# Mutating an antibody Fv against a YdaS family protein

The target was a YdaS family helix-turn-helix protein from Burkholderiaceae: MNTATHTTKNPAIADAICHFRSMTEMACALGLSGHQVIQDWVRRGVVPAEHCSKVEKLTGVPSEKLNSRVDWDFYRQSNRAPADSKEVV

The starting Fv, with heavy (HC) and light (LC) chains each numbered sequentially: VH: QVQLQESGPGLVKPSETLSLTCTVSGGSISSGSYYWGWIRQPPGKGLEWIGSIDYSGRTYYNPSLKSRVTISVDTSKNQFSLKMNSMTAADTAVYYCARGQPLQRGGRPYNLPLYFDYWGQGTLVTVSS VL: QSALTQPPSVSGAPGQRVAISCTGSSANVDGIFIVHWYQQLPRTAPKLLIYGNDKRPSGVPDRFSGSQSGTSASLVITGLQPEDEADYFCQSNDNINGADVFGTGTKVTVL

Folding the sequences together gives this model.
């Protein structure tokens, strides 16, 4: 209805959800407070950088598709925590 | 080839507990990564999923029925079972057991929706005084 | 009810094409809607007909096909034959609770 008209959806997040029995189970596996956190990710179209690696490990969905704001190549070479800014190498 | 067969009483009194068993033949219930489900169909109506039990022993129930349903497995008899408490006339239906599988995609299973590739013949359970 | 909506009935003459829709009341997963289809001949158990939206198990004729777009899925039968007279159910899921959900069912009549 109203919420569907302007949602920028990320198909990678929907794909990740399907690897669990439910959003409730996904939230539990990630240590989140409830399925509403997963619904918020769906609405925003991005998984927070700190959760991408565990989602990728559990589902096989690439972190690059879960959060495109992070320079994953730079993060992996520098051994730093991922952030949503990009640097020229 | 896997076959499933329901057994149990065809008549249950109101408020009593239904107990059904599904016997699996042509394959072991404990081999593979399958789900074992119960689905019912009131006469002339549609299908309703009751619940499933997976290969690890975890159970999954229809939220509208969960308070009165128990599904269990007996690997030594190659069987899984349904108990449903507090039966009413609205529970009159054909009860099916079925084998479920997750969809495979990208080398990993999608856990929902399960598809049910083998079904028992069904058993009619009537709830009547 | 979280049942998937199907037309109650469709009909066609032998050799014709019929289509059966299956519509979710809201997205089961935001942007992914996976549907399986079952054929139930009179007085028999359901039989898997289509899984994963468009895949046919071994032994199902290629005149049965499935597709999905948005929150709707479709089963198409081409070259309709008298033995296709049956009830057809779609099935999907509730992603919040992890429940399997069946559609309301469609009776196909061959004229």
């Amino acid at each position: 209805m109203n919420t569907a008209t302007h949602t920028t959806k990320n198909p990678a997040i929907a794909d990740a959800i399907c690897h669990f029995r439910s959003m409730t189970e996904m939230a539990c596996a990630l240590g989140l407070s409830g399925h509403q956190v997963i619904q918020d990710w769906v609405r925003r179209g991005v998984v927070p950088a700190e959760h991408c690696s565990k989602v990728e490990k559990l589902t096989g969905v690439p972190s690059e598709k879960l959060n495109s704001r992070v320079d994953w190549d730079f993060y992996r070479q520098s051994n730093r925590a991922p952030a949503d800014s990009k640097e020229v190498v | 080839q896997v076959q499933l067969q329901e057994s149990g009483p065809g008549l249950v009194k109101p408020s009593e507990t239904l107990s059904l068993t599904c016997t699996v033949s042509g394959g072991s219930i404990s081999s593979g990564s399958y789900y074992w489900g119960w689905i019912r169909q009131p006469p002339g109506k549609g299908l309703e999923w009751i619940g499933s039990i997976d290969y690890s022993g975890r159970t999954y129930y229809n939220p509208s029925l969960k308070s009165r349903v128990t599904i269990s497995v007996d690997t030594s008899k190659n069987q899984f079972s349904l108990k449903m408490n507090s039966m009413t006339a609205a529970d009159t239906a054909v009860y099916y057991c079925a084998r479920g599988q997750p969809l495979q995609r990208g080398g990993r299973p999608y856990n929902l929706p399960l598809y049910f590739d083998y079904w028992g013949q069904g058993t009619l359970v009537t709830v009547s005084s | 009810q979280s049942a998937l909506t199907q037309p109650p009935s469709v009909s066609g003459a032998p050799g014709q094409r019929v289509a059966i829709s299956c519509t979710g009341s809201s997205a089961n997963v935001d942007g992914i809607f996976i549907v399986h289809w079952y054929q139930q001949l009179p007085r028999t158990a359901p039989k898997l007909l289509i899984y994963g939206n468009d895949k046919r198990p071994s032994g199902v004729p290629d005149r049965f096909s499935g597709s999905q777009s948005g929150t709707s899925a479709s089963l198409v039968i081409t070259g309709l034959q008298p033995e296709d007279e049956a009830d057809y159910f779609c099935q999907s899921n509730d992603n919040i609770n992890g429940a399997d959900v069946f559609g309301t069912g469609t009776k196909v009549t061959v004229l």

All structures and binding effects here were computed by a model, and experiments might show otherwise.

## CDR-L3 and target Met23

With valine in place of LC Asn95, the target was predicted to be engaged far better than by the starting design. Asparagine had made a backbone-to-backbone hydrogen bond with target Met23. Valine kept that bond and also packed against the methionine, which suggested that this nonpolar side chain preferred a hydrocarbon neighbor to an amide. Nearby, LC Ile32 moved from target Asp15 and Cys18 to Ile17. This variant became the template, the design on which further mutations were made.

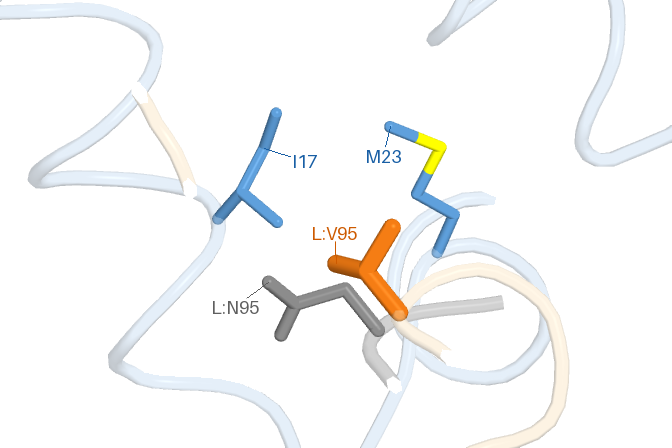
Valine in place of LC Asn95 beside target Ile17 and Met23, with the old side chain gray, the new one orange and target residues blue. These views use one predicted model apiece and draw its polar contacts as dashes; the text counts only contacts that most of the models share.

## CDR-H3 and the surrounding loops

Next came threonine in place of HC Arg108, isoleucine in place of HC Tyr110, and phenylalanine in place of both LC Asp30 and LC Asn97. Predicted affinity worsened. LC Phe30 traded a salt bridge with target Lys9 for packing against Met23 and Val42, and LC Phe97 reached target His35. However, HC Thr108 lost arginine's hold on target His19, Thr59 and Gly60, and HC Ile110 lost the hydrogen bond to target Asp15. The binder shifted, breaking hydrogen bonds from HC Pro109 and HC Asn111 to the target's Cys18–His19 segment. The added light-chain packing apparently could not pay for a loosened CDR-H3, and the template stayed.

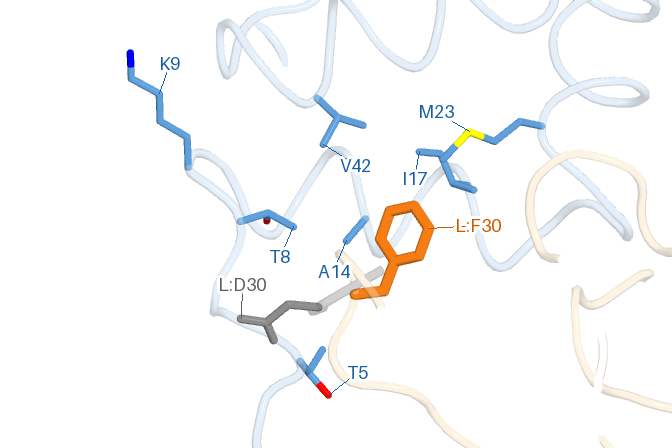
Phenylalanine in place of LC Asp30, with target Lys9, Met23 and Val42.

Consider leucine in place of HC Arg108, isoleucine in place of HC Pro109, methionine in place of HC Leu112 and aspartate in place of LC Asn97. Relative to the template, computed affinity was raised. HC Leu108 settled against target Asp15, Gly60 and Val61, while HC Ile109 preserved the backbone hydrogen bond to target His19. HC Met112 added target Ser22 to leucine's contacts, and LC Asp97 remained peripheral. The backbone of HC Asn111 also gained a hydrogen bond to target Arg21. A better-seated loop was a plausible explanation, though no single mutation could be credited. All four entered the template.

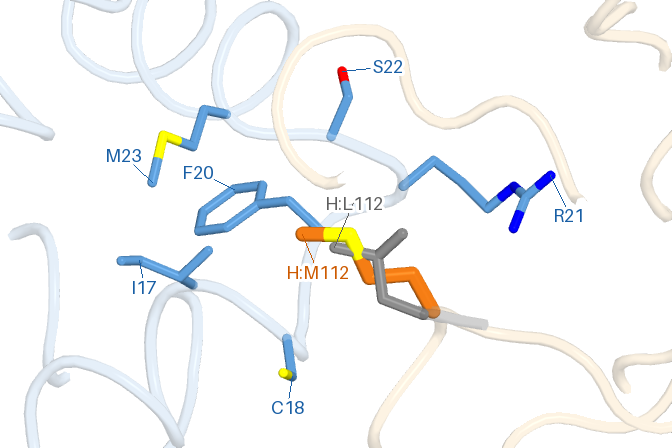
Methionine in place of HC Leu112, with target Ile17, Cys18, Phe20, Arg21 and Ser22.

Given tryptophan in place of HC Leu108, phenylalanine in place of HC Tyr110, aspartate in place of HC Asn111 and threonine in place of LC Asp97, the binder was expected to bind far worse. HC Asn111 had hydrogen-bonded to target Cys18, His19 and Arg21, whereas aspartate only grazed the surface in a shifted pose. Aspartate resembles asparagine in shape, but its charged side chain cannot donate a hydrogen bond to a backbone carbonyl. That may have mattered, although HC Trp108 and HC Phe110 also lost touch with target Asp15. None of the mutations was kept.

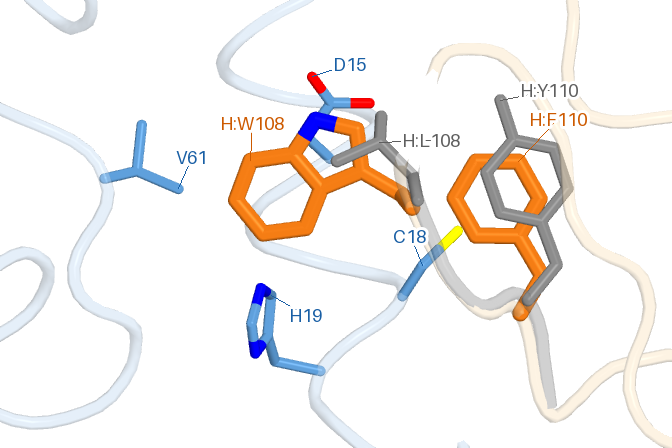
Tryptophan in place of HC Leu108 and phenylalanine in place of HC Tyr110 near target Asp15, Cys18 and His19, with the old binder laid onto the new pose.

Combining tryptophan in place of HC Arg58, isoleucine in place of HC Leu108, aspartate in place of HC Asn111 and valine in place of LC Ile96 made predicted binding far weaker. The model could not place this variant reliably, so its contacts were unknown. At stake were the HC Arg58 salt bridge to target Glu25, the packing of LC Ile96 against target His35, and the CDR-H3 contacts. A second large loss involving HC Asp111 cast suspicion on that mutation without isolating it. The template was retained.

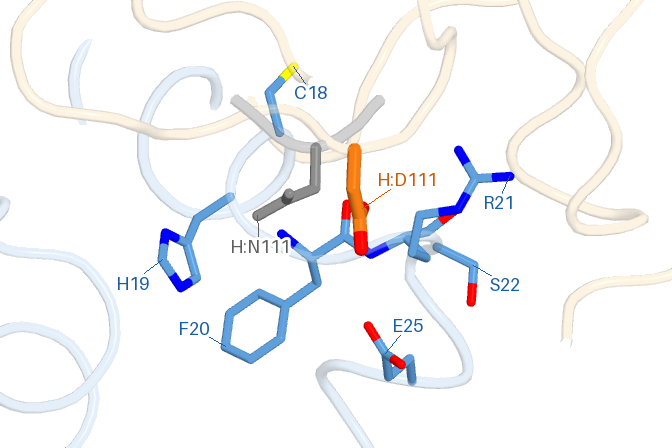
Aspartate in place of HC Asn111 near target Cys18, His19 and Arg21, with the variant laid onto the earlier design's pose.

As for arginine in place of HC Tyr35, phenylalanine in place of HC Leu108, glutamine in place of HC Tyr110 and phenylalanine in place of HC Leu114, this variant was modelled as binding more loosely. HC Tyr35 and HC Leu114 had both rested against target Arg21. Now HC Arg35 put a positive charge beside it, probably a repulsive one, and HC Phe114 made no lasting contact. HC Phe108 and HC Gln110 left target Asp15, and although HC Arg105 formed a salt bridge there, the loop lost backbone hydrogen bonds. The variant was set aside.

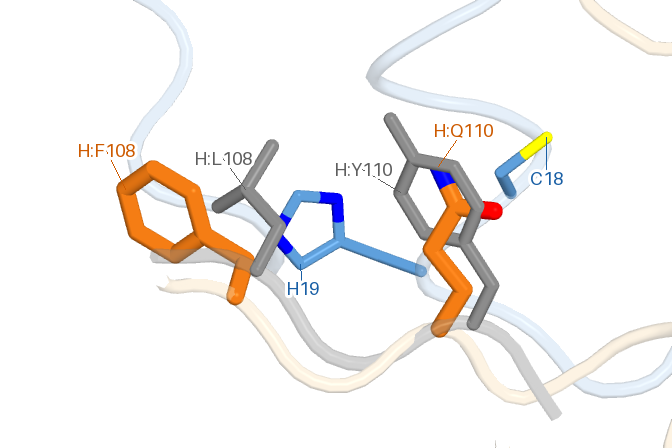
Phenylalanine in place of HC Leu108 and glutamine in place of HC Tyr110 near target Cys18 and His19, with the old binder laid onto the new pose.

## Target Arg21 and the light-chain rim

With leucine in place of HC Met112 and lysine in place of LC Asp100, the target was predicted to be engaged better than by the template. The restored leucine packed less widely than methionine but paired its backbone with target Phe20 as well as Cys18. LC Lys100 gave up aspartate's salt bridge to target Arg21, which bridged to HC Asp54 instead and came close to HC Arg58. LC Asp30 exchanged its bridge to target Lys9 for contact with Met23. Target Arg21 may have been better accommodated by its new partner, but the mutations' effects could not be separated. Both were carried forward.

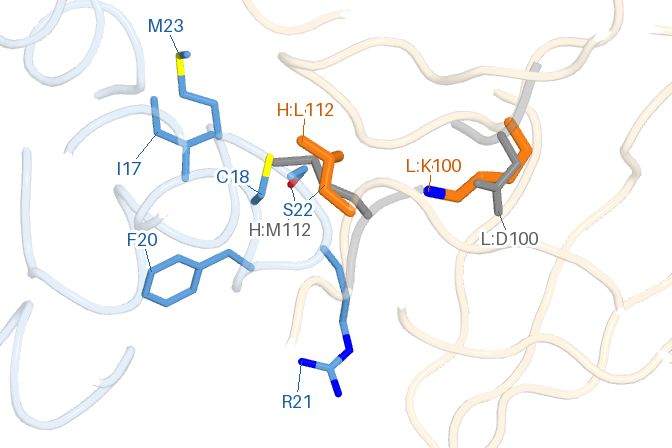
Leucine in place of HC Met112 and lysine in place of LC Asp100, with target Cys18, Phe20 and Arg21.

The next variant had leucine in place of both HC Asp54 and LC Val29. Computed affinity was roughly maintained. HC Leu54 lost the new salt bridge to target Arg21, while LC Leu29 reached target His6 from a position that had lacked a stable contact. Either these changes offset each other or neither mattered much, as can happen with a salt bridge whose partners are also well solvated by water. The template stayed.

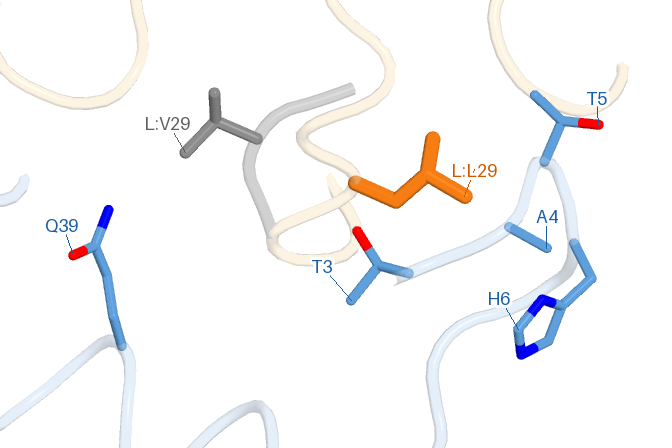
Leucine in place of LC Val29, with target Thr5, His6 and Gln39.

Take phenylalanine in place of LC Asp97. Predicted affinity was neither appreciably raised nor lowered. Aspartate had only brushed target Ser22, and the ring merely skimmed Ser22, Thr24 and His35. Tolerance of such different side chains suggested an exposed position on the rim. The mutation was not adopted.

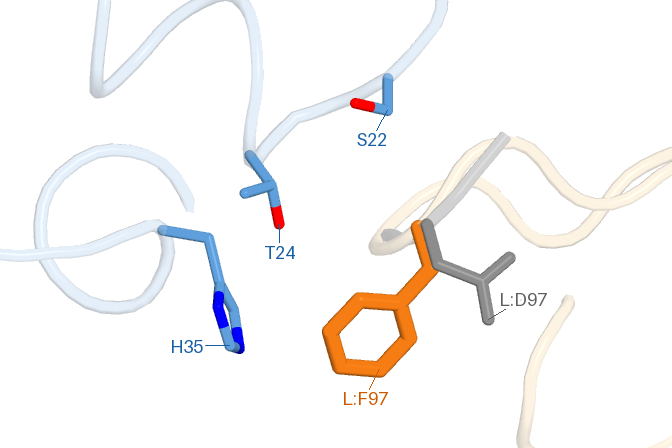
Phenylalanine in place of LC Asp97, with target Ser22, Thr24 and His35.

## The target surface from Asp15 to Glu25

Given phenylalanine in place of HC Tyr110, the binder was expected to bind much as before. Removing the hydroxyl removed the hydrogen bond to target Asp15, but the ring still lay against Asp15 and Cys18. The bond therefore seemed dispensable, and this mutation alone was unlikely to explain the large loss in the earlier variant that included it. The template kept tyrosine.

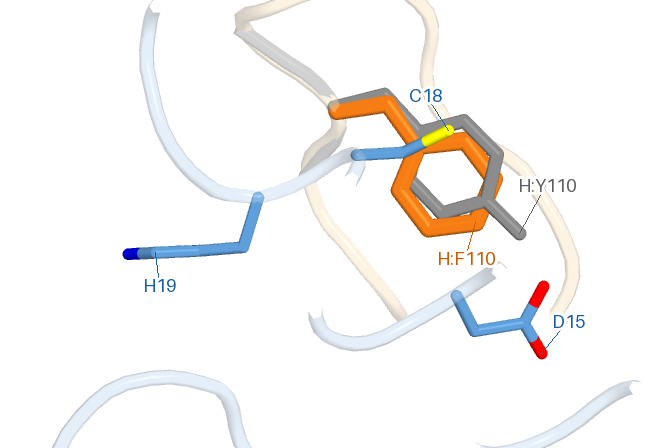
Phenylalanine in place of HC Tyr110, with target Asp15, Cys18 and His19.

Serine in place of LC Gly98 made modelled binding far weaker. Glycine had made only glancing contact with target Arg21 and Ser22, and the variant had no dependable pose, so contacts did not explain the loss. Glycine fits tight spaces and adopts backbone angles that other residues resist, and CDR-L3 may have needed either property. It remained in the template.

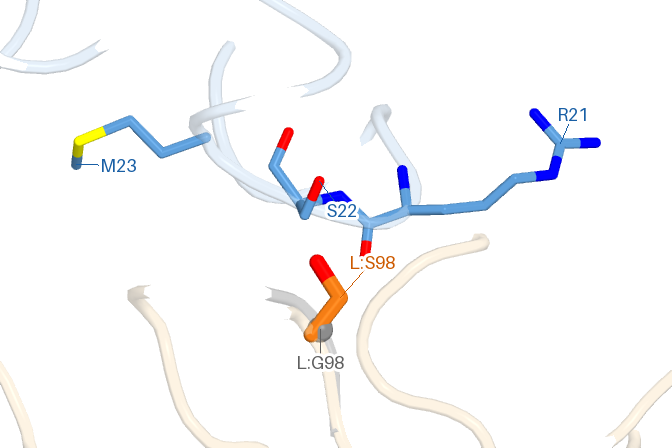
Serine in place of LC Gly98 near target Arg21, Ser22 and Met23, with the variant laid onto the earlier design's pose.

As for threonine in place of HC Arg58 with leucine in place of HC Pro113, the variant was predicted to bind much like the template. Threonine removed both a salt bridge to target Glu25 and a like charge near Arg21. HC Leu113 packed against target Cys18, which proline had hardly reached, but the binder shifted and HC Ile109 lost its bond to target His19. Gains and losses may have cancelled, and neither mutation was kept.

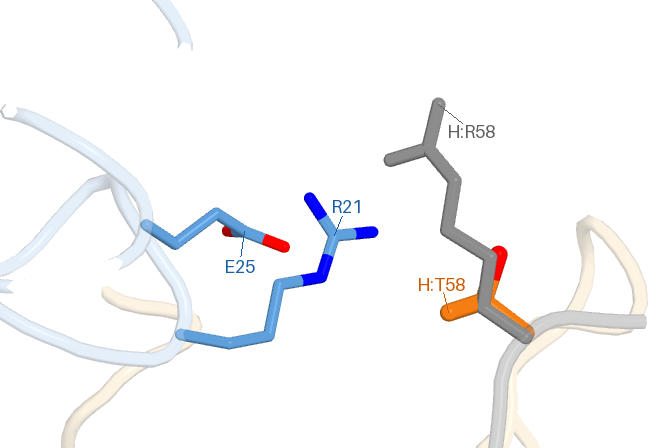
Threonine in place of HC Arg58, with target Arg21 and Glu25.

With glutamine in place of HC Ile109, arginine in place of HC Pro113, valine in place of LC Ile34 and asparagine in place of LC Gly98, predicted engagement was far worse. LC Asn98 gained packing against target Arg21 and a hydrogen bond to its backbone. Yet HC Gln109 let go of target His19, HC Tyr35 stopped packing against target Arg21, and HC Leu108 and HC Tyr110 lost interactions with target Asp15. The result fitted a need for LC Gly98, although the other mutations could have contributed. The template was unchanged.

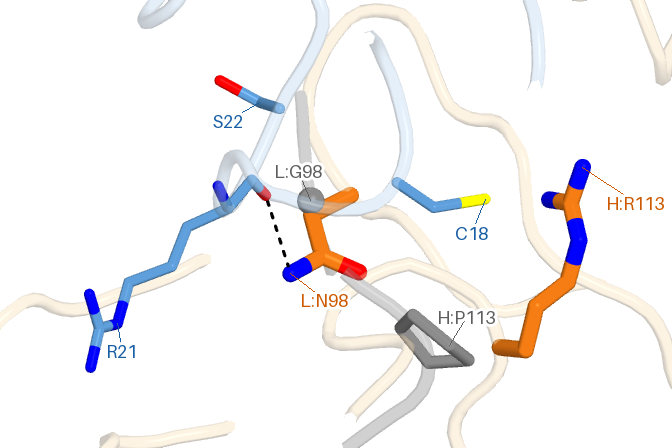
Asparagine in place of LC Gly98 and arginine in place of HC Pro113, with target Cys18, Arg21 and Ser22.

Then came phenylalanine in place of HC Leu112. Computed affinity worsened. The backbone bonds to target Cys18 and Phe20 survived, as did the residue's packing, while LC Ile32 lost contact with target Cys18. These contacts explained little, but a rigid ring may have crowded a space that had accepted leucine and methionine. Leucine stayed.

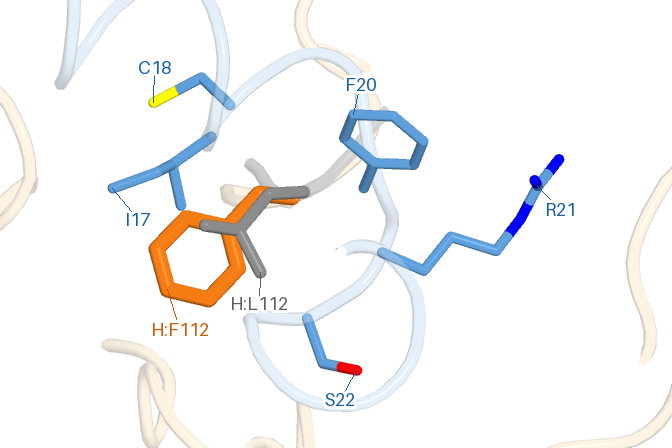
Phenylalanine in place of HC Leu112, with target Ile17, Cys18, Phe20 and Arg21.

Consider tryptophan in place of HC Tyr60. Predicted affinity stayed about level with the template's. Tryptophan lost tyrosine's hydrogen bond to target Glu25 but still lay against Arg21. Aromatic faces pair well with arginine's flat, charged end, so the ring probably mattered more than the hydroxyl. The mutation was not carried forward.

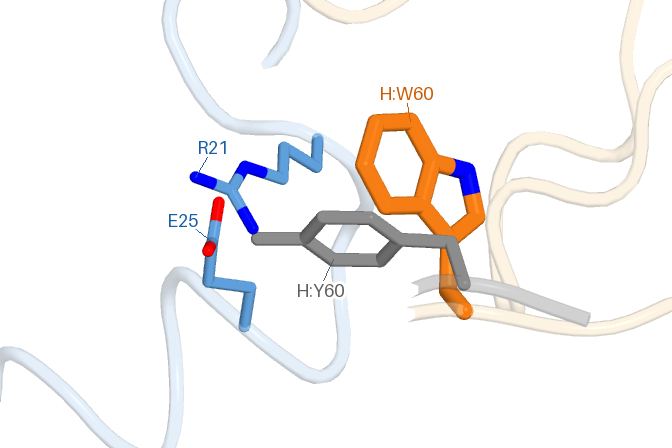
Tryptophan in place of HC Tyr60, with target Arg21 and Glu25.

Given methionine in place of HC Tyr110, the binder was expected to bind about as well as the template. Like phenylalanine, methionine covered target Asp15 and Cys18 without the hydrogen bond, so even the ring appeared optional. Isoleucine and glutamine had covered less here, though only in variants with other mutations. Tyrosine was again retained.

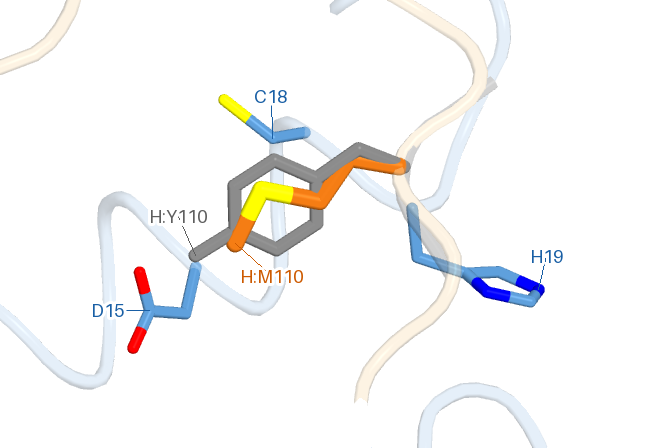
Methionine in place of HC Tyr110, with target Asp15, Cys18 and His19.

## CDR-L1 and target Met23

Threonine in place of LC Val29 with tyrosine in place of LC Gly31 made essentially no difference to predicted binding. LC Thr29 only grazed target Thr7. LC Tyr31 reached much farther than glycine, packing against target Met23, Gln39 and Val42 and hydrogen-bonding to Gln39. Meanwhile LC Asp30 and LC Val95 stopped packing against target Met23, and LC Ile32 left target Ile17. The tyrosine seemed to replace existing contacts with no net gain, and the template stood.

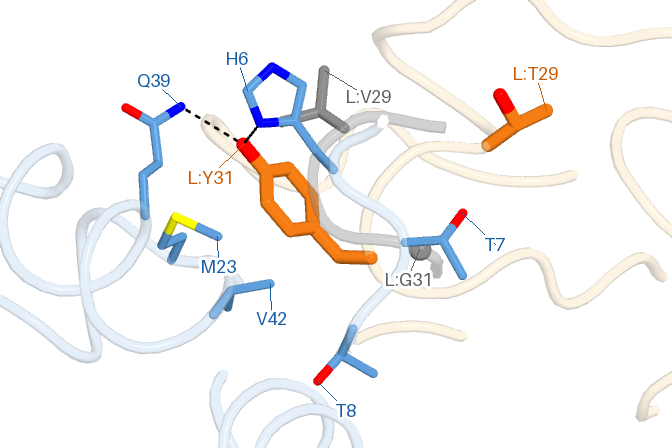
Tyrosine in place of LC Gly31 and threonine in place of LC Val29, with target Thr7, Met23, Gln39 and Val42.

## The whole interface

The best design was predicted to bind far better than the starting Fv. It carried leucine in place of HC Arg108, isoleucine in place of HC Pro109, valine in place of LC Asn95, aspartate in place of LC Asn97 and lysine in place of LC Asp100.

Its sequence was: VH: QVQLQESGPGLVKPSETLSLTCTVSGGSISSGSYYWGWIRQPPGKGLEWIGSIDYSGRTYYNPSLKSRVTISVDTSKNQFSLKMNSMTAADTAVYYCARGQPLQRGGLIYNLPLYFDYWGQGTLVTVSS VL: QSALTQPPSVSGAPGQRVAISCTGSSANVDGIFIVHWYQQLPRTAPKLLIYGNDKRPSGVPDRFSGSQSGTSASLVITGLQPEDEADYFCQSNDVIDGAKVFGTGTKVTVL

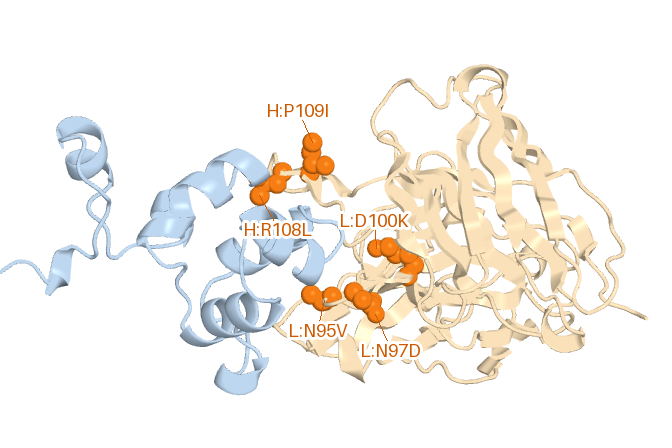
The final complex, with the target pale blue, the binder pale orange and side chains that differ from the start as orange spheres.

The predictions favored a binder that followed the target's backbone from Cys18 to Thr24, hydrogen-bonding through HC Asn111, HC Leu112, LC Val95 and LC Ile96. The clearest side-chain preferences were a small hydrophobic residue at LC 95 against target Met23, glycine at LC 98, and leucine over phenylalanine at HC 112. Asparagine at HC 111 and leucine at HC 108 also appeared favored, though only on evidence from combined mutations. HC 110 accepted tyrosine, phenylalanine or methionine, each covering target Asp15 and Cys18, and target Arg21 seemed suited by aromatic neighbors at HC 35 and HC 60.

The predictions argued against adding a side chain at LC 98 and, less certainly, against aspartate at HC 111, arginine at HC 35 and combinations that pulled CDR-H3 off the target's backbone. Individual salt bridges appeared exchangeable, and extra aromatic bulk at the light-chain rim brought no predicted gain.